A minibinder against a Bacteroidota carboxypeptidase regulatory-like domain-containing protein

The surface this binder covers has two parts: a greasy helix near the target's N-terminus, and a patch of loops and strands rich in acidic residues. The target is a carboxypeptidase regulatory-like domain-containing protein from Bacteroidota, and the binder is a 67-residue design with three helices. All structures and outcomes here come from computation, not from measured binding.

Target sequence: MKNLLLFCVLLLFVSCNSDTNGIPCTEEARAGLNVTVRDAQTTNYLGIGTTIVATDGTYSETLQFIEGIIPSFAGAWEREGNYTLTVSAQGFTTFVSETITVASDECHVIPQQVEISLQPE

Starting binder: GVSSREAQEAVRKFIEVLRRYFPGMSPEELERLERRMLRFLRRLRRRDPEAYEILAAIIIYLVEELA

Folding the sequences together gives this model.
């Protein structure tokens, strides 16, 4: 019985052709949190070696590092919440942000762009 | 009723259950499913609160029974 119920729930989400019969929303997922991190002394962007944990009550996730000319971090993909970011990197004092609220409109989370400077130890 | 926070947690745990039951599903497929479930439940809550409560309760039940 439980396996049948699991299968039915999966079919519901896999079978949806469009999220929005009659009300168009774009299909792409949106990151609720989009973060860049700088060395406060040099102003250089920090990428590999930096870890950002987003916490919303008992929920936590490590933000996905996105390589590029400007390295960035993304998460809270379609997830609302009241997030605190803990940003750490070797040689830097760990930074803890104020609360960042991720809300949504009818279709998607509303992305929050966050810039953080880390202080060298 | 099932709050938005409770539903979001249930979805996350449901994806972890699926990871165990279907180890052949790629991480990308599971992420796409998770995001689809989150958006669907959020929109269902706005449009049909009764259906939302039933579906959210079913997901929570499955997580508890299959965890």
């Amino acid at each position: 019985m439980k396996n049948l119920l699991l299968f039915c729930v999966l079919l519901l989400f896999v079978s949806c052709n469009s999220d929005t019969n009659g009300i168009p929303c774009t299909e792409e997922a949106r990151a609720g949190l989009n973060v860049t991190v700088r060395d406060a002394q040099t102003t250089n962007y920090l990428g590999i070696g930096t870890t950002i944990v987003a916490t919303d009550g008992t929920y936590s996730e490590t933000l996905q590092f996105i390589e590029g000319i400007i390295p960035s971090f993304a998460g809270a993909w379609e997830r609302e919440g009241n997030y605190t970011l803990t940003v750490s990197a070797q040689g830097f004092t760990t930074f803890v942000s104020e609360t960042i609220t991720v809300a949504s409109d009818e279709c998607h989370v509303i992305p929050q762009q966050v810039e953080i400077s880390l202080q060298p130890e | 009723g099932v709050s938005s926070r409770e539903a979001q947690e249930a979805v996350r745990k449901f994806i972890e259950v699926l990871r165990r039951y279907f180890p052949g599903m790629s991480p990308e497929e599971l992420e796409r499913l998770e995001r689809r479930m989150l958006r669907f439940l959020r929109r269902l809550r706005r449009r049909d609160p009764e259906a939302y409560e039933i579906l959210a309760a079913i997901i929570i039940y499955l997580v508890e029974e299959l965890a």

Each trial makes one or more swaps in the baseline, the best binder so far.

Trial 1. Is the predicted binding of E9Y/R39V increased, decreased or unchanged?

Prediction: Increased. On binder helix 2, R39 hydrogen-bonds to the backbone of target T26, E27 and C107. Valine gives up those bonds and nestles against target C25, E78, C107 and H108, which may suit a compact nonpolar group. Position 9, on helix 1, makes no lasting contact before or after. Neither swap is tested alone, and both enter the baseline.

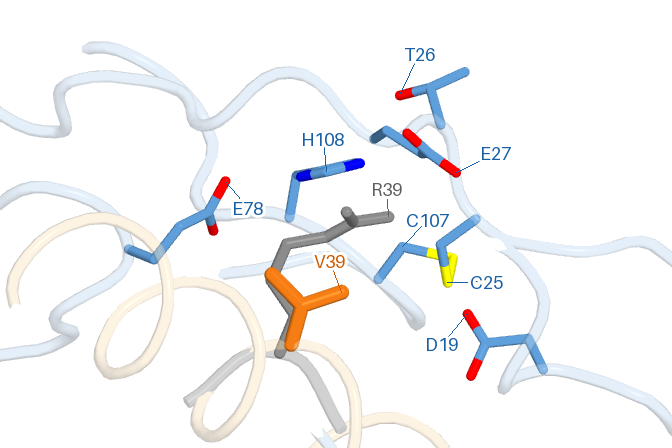
R39V near target C25, E27, E78, C107 and H108, with the old side chain gray, the new one orange and target residues blue. The close-ups each come from a single predicted structure, whose polar contacts are dashed; the text counts only contacts that most of the models share.

Trial 2. Does S4H/R42N impair modelled binding?

Prediction: Yes, severely. Binder R42, on helix 2, forms salt bridges with target E78 and E80 and hydrogen bonds to S104 and nearby backbone. The shorter, neutral asparagine bonds to E80 and S104 but cannot pair charges, a plausible cost. On helix 1, histidine also loses the bond from binder S4 to target E80. The baseline stays.

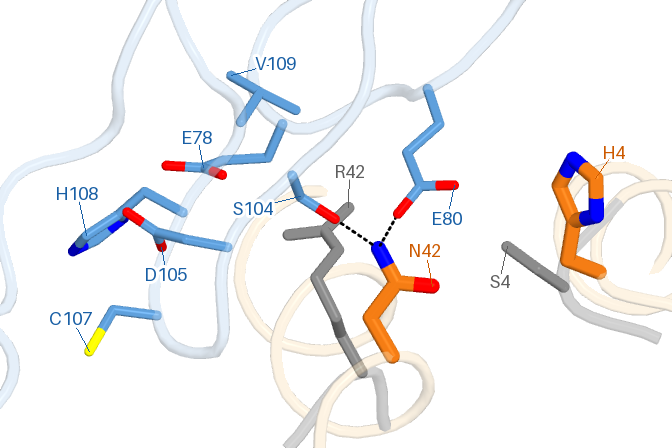
R42N and S4H with target E78, E80, S104 and C107.

Trial 3. Should R12F be considered a downgrade from the baseline?

Prediction: Yes, a large one. R12, on binder helix 1, lies against target Y59 and hydrogen-bonds to it. Phenylalanine only grazes target Y59 and R79, suggesting that a ring cannot replace arginine's reach and polar tip. R12 is kept.

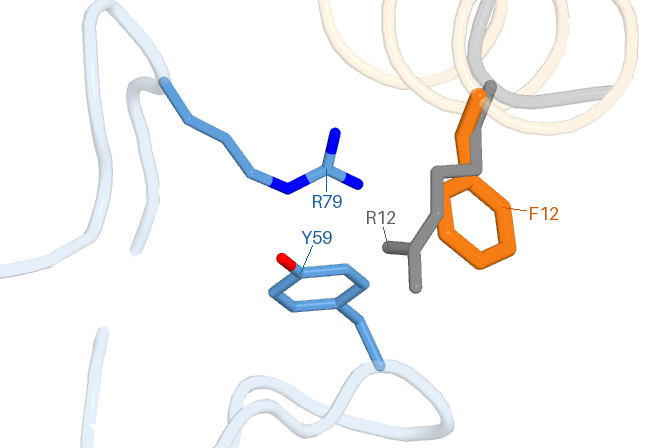
R12F with target Y59 and R79.

Trial 4. Does Q8E/R47H compromise recognition of the target?

Prediction: Yes, badly, and the binder can no longer be placed reliably. In the baseline, binder Q8 on helix 1 rests on target R79 and E80 and bonds to the E80 backbone, while binder R47 on helix 2 pairs with target E106. Adding an acid and removing a base probably suits this acidic patch poorly. Both swaps are dropped.

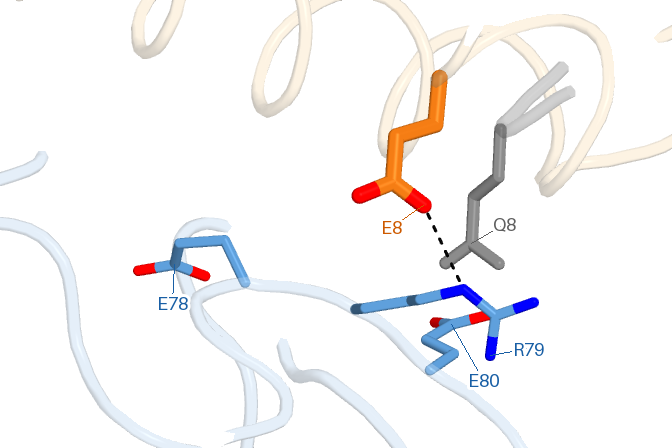
Q8E with target E78, R79 and E80.

Trial 5. Is M37L expected to bind more strongly or more weakly than the baseline?

Prediction: Neither; it binds about equally. On binder helix 2, methionine touches target F13, whereas leucine touches neighboring L12. Either greasy side chain seems adequate against the target's helix, although a few contacts elsewhere fade. The baseline keeps M37.

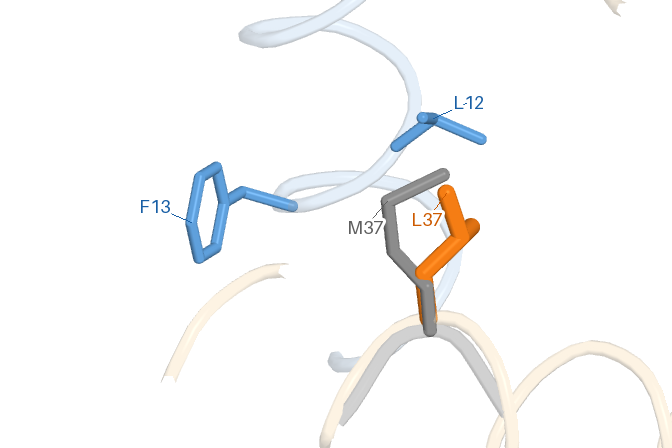
M37L with target L12 and F13.

Trial 6. Classify the effect of L38Q on predicted binding as increased, decreased or unchanged.

Prediction: Sharply decreased. L38, on binder helix 2, sits against target E78, and glutamine scarcely reaches it. Binder R12 also loses its bond to target Y59. Despite the target residue's charge, this spot seems to need a broad nonpolar surface against the glutamate's carbon chain. The swap is discarded.

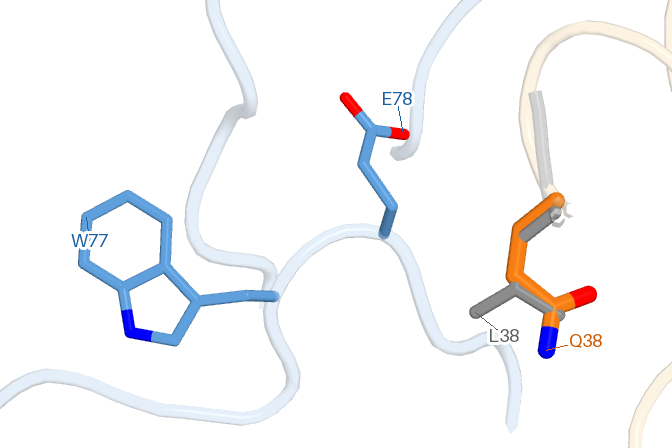
L38Q with target W77 and E78.

Trial 7. Does R47H/E53R impair modelled binding?

Prediction: Yes, binding is impaired. Binder position 47 trades its salt bridge with target E106 for a hydrogen bond to target N21, and binder V39 loses much of its packing. Position 53, on helix 3, has no stable contact in either form. The lost charge pair may matter, but E53R cannot be cleared of blame. The baseline is unchanged.

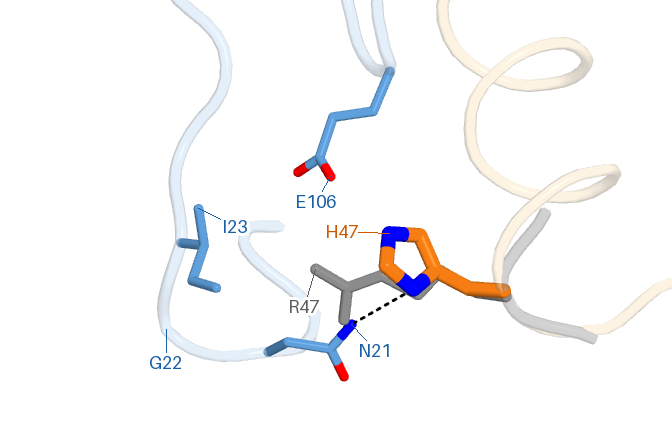
R47H with target N21 and E106.

Trial 8. Should R35F/V39R count as a downgrade?

Prediction: Yes, a steep one. At position 35 of binder helix 2, phenylalanine keeps arginine's contacts with target A29 and W77 and adds E78. The restored binder R39 forms a salt bridge with target E27 but lacks valine's contacts with E78 and H108. Binder L38 also slips off target E78, so disturbed packing there may outweigh the new charge pair. Neither swap is kept.

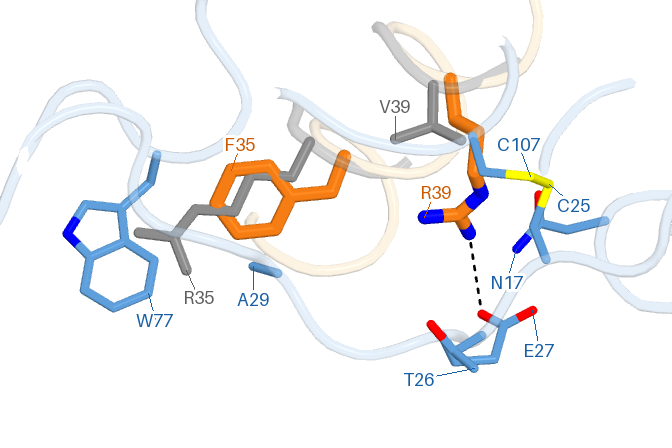
V39R and R35F with target C25, E27, A29, W77 and C107.

Trial 9. Does M37W/R42W compromise recognition of the target?

Prediction: Yes, greatly; no trustworthy arrangement of the complex emerges. The swaps replace binder M37, beside target F13, and binder R42, between target E78 and E80. Lost charge pairing or crowding by the bulky rings could be responsible, but there are no dependable contacts to tell which. The baseline stands.

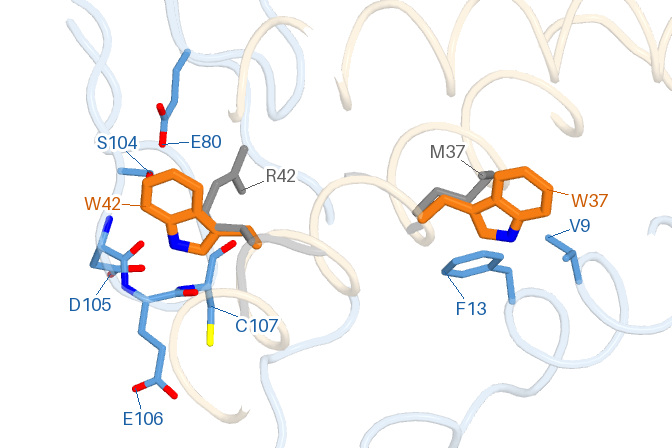
R42W and M37W laid onto the earlier design's pose, with target F13, E80, S104 and C107.

Trial 10. Which better describes L38Y in the model: a stronger binder than the baseline, or a weaker one?

Prediction: A stronger binder. Tyrosine keeps leucine's contact with target E78 and extends to R79, though binder Q8 and V39 shed some packing. A flat ring plausibly covers the carbon chains of these charged target residues better than leucine, and much better than glutamine. L38Y joins the baseline.

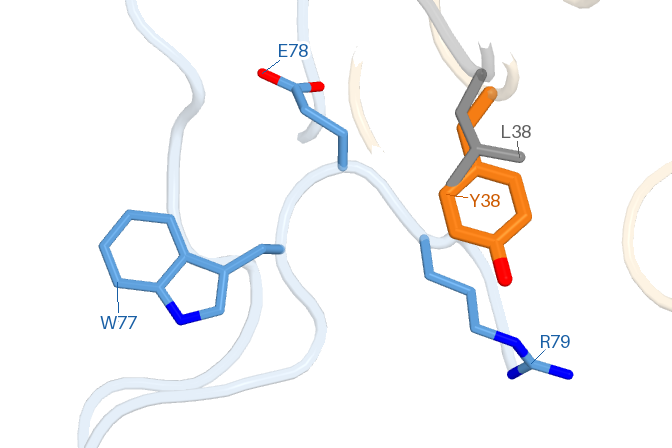
L38Y with target W77, E78 and R79.

Trial 11. Is the predicted binding of S4R/F40R increased, decreased or unchanged?

Prediction: Increased. Binder S4 by now hardly meets target E80, whereas arginine lies along it and bonds to its backbone. On binder helix 2, F40 rests on target L12 and F13; arginine still touches F13 and adds hydrogen bonds to the backbone of L12 and S15. Its long stem and polar tip seem suited to the end of a greasy helix. The swaps share the credit, and both are carried forward.

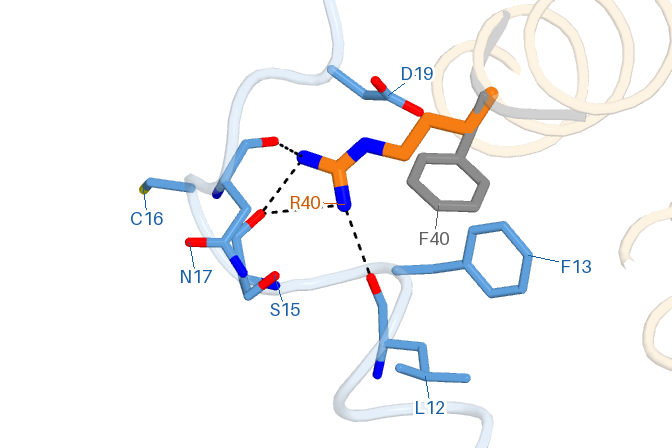
F40R with target L12, F13 and S15.

Trial 12. Does R45K impair modelled binding?

Prediction: No, binding is left essentially intact. Neither arginine nor lysine at this spot on binder helix 2 holds onto the target, and the charge is preserved, which probably explains the indifference. The baseline retains R45.

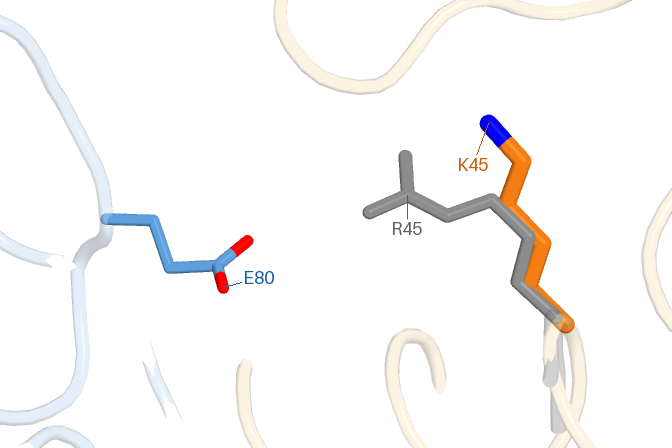
R45K with target E80.

Trial 13. Would L33I/R36K be a downgrade from the baseline?

Prediction: No, essentially a lateral move. On binder helix 2, isoleucine keeps L33's contact with target L10 and exchanges F13 for V14. Lysine loses the bonds from binder R36 to the backbone of target F13 and V14. Those bonds may be dispensable, or the isoleucine may compensate. The pair is not adopted.

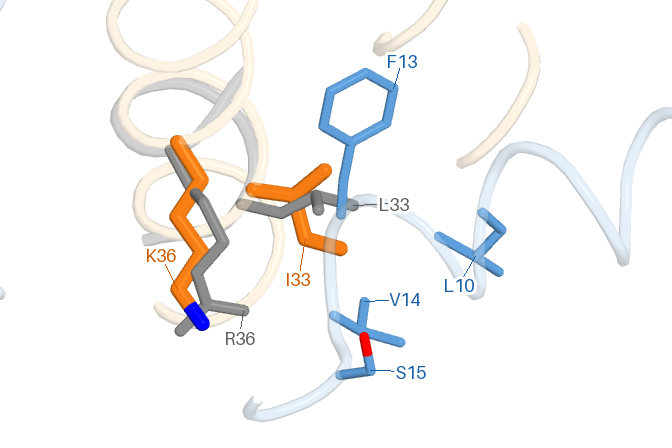
R36K and L33I with target L10, F13, V14 and S15.

Trial 14. Does M37F/R42M compromise recognition of the target?

Prediction: Yes, severely, leaving the binder's position uncertain. Methionine has much of binder R42's length but not its ability to pair with target E78 or bond to S104. Phenylalanine at binder position 37 might also crowd target F13, so the cause remains open. Both are set aside.

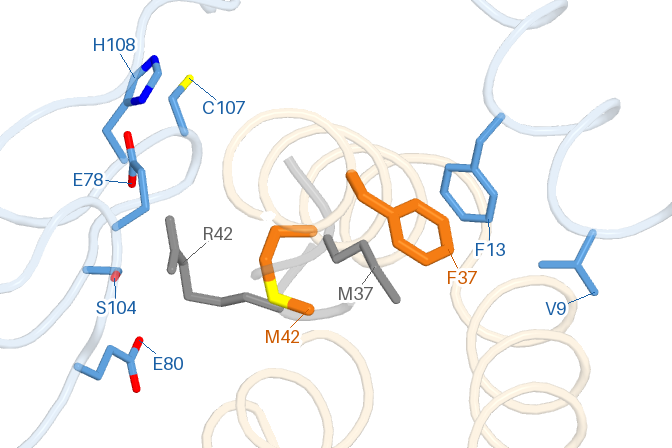
R42M and M37F with target F13, E78, E80 and S104.

Trial 15. Is L33R/R42G expected to be a stronger or a weaker binder?

Prediction: A weaker one. Arginine at binder position 33 abandons leucine's contacts with target L10 and F13. Glycine at binder position 42 loses the links to target E78 and S104 and only brushes E80. Both parts of the interface suffer, and the contacts do not explain why the drop is milder than with the earlier R42 swaps. The baseline holds.

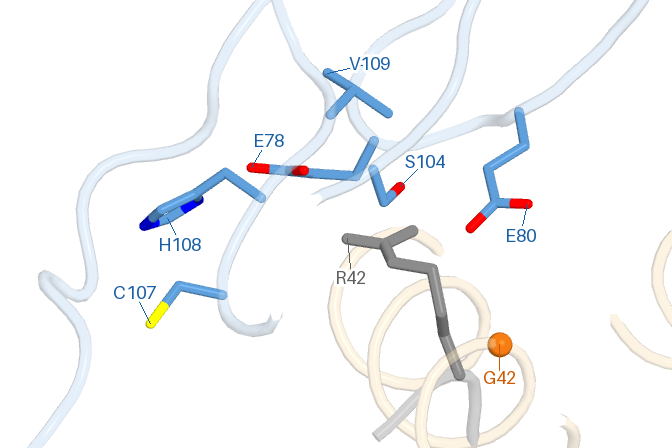
R42G with target E78, E80 and S104.

Trial 16. Classify the effect of R35Q/R42Y on predicted binding as increased, decreased or unchanged.

Prediction: Greatly decreased. Glutamine preserves binder R35's contacts with target A29, W77 and E78. Tyrosine at binder position 42 touches target S104 and H108 and bonds to the backbone of D105 and H108, but the salt bridge with E78 is gone. That loss is the likelier cause, though the swaps are not separated. Neither is retained.

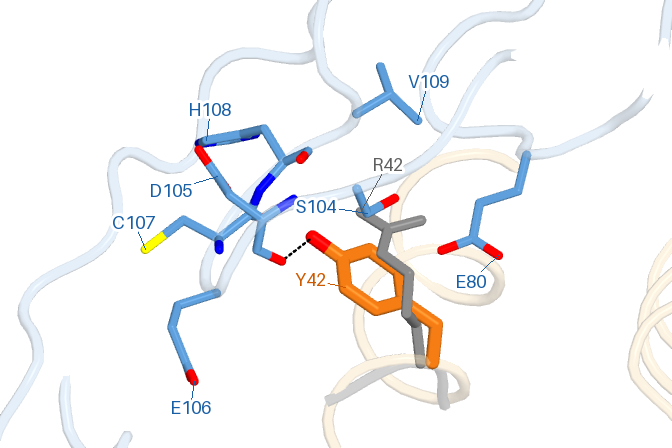
R42Y with target E80, S104, D105 and H108.

The best design overall comes from trial 11 and carries S4R/E9Y/L38Y/R39V/F40R. It is predicted to bind far better than the start, with a confidently modelled interface.

Final binder: GVSRREAQYAVRKFIEVLRRYFPGMSPEELERLERRMYVRLRRLRRRDPEAYEILAAIIIYLVEELA

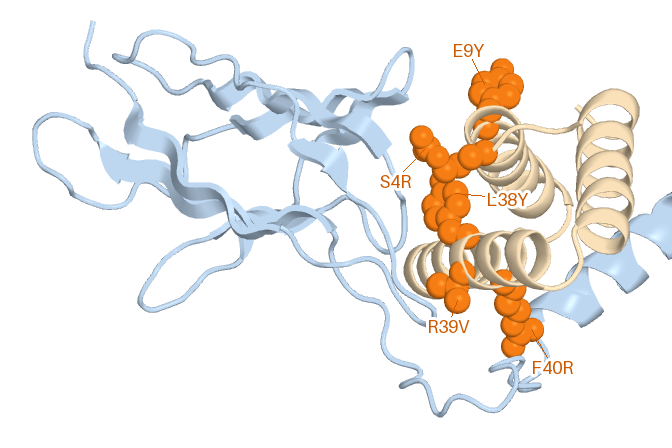
The whole final complex, with the target pale blue, the binder pale orange and the side chains that differ from the start as orange spheres.

Against the target's helix, the predictions favor nonpolar side chains: binder F14, L33, M37, L41 and the inner face of helix 3 cover target L5, L6, V9, L10 and F13. Leucine is tolerated at binder position 37, and the best design has R40 bonding to backbone at the end of that target helix.

At the acidic patch, the predictions favor arginine at binder position 42, facing target E78, E80 and S104. Every variant lacking it fares worse, although each also carries another swap. The clearest single-swap preferences are arginine at binder position 12, against target Y59, and tyrosine at 38, across target E78 and R79. With less certainty, they also favor binder R4 and Q8 beside target E80, a compact valine at 39, and arginine at 35 and 47.

The predictions argue against phenylalanine at binder position 12 and glutamine at 38 and, more tentatively, against an acid at 8, bulky rings at 37 and removing positive charge that faces the target's acidic loops.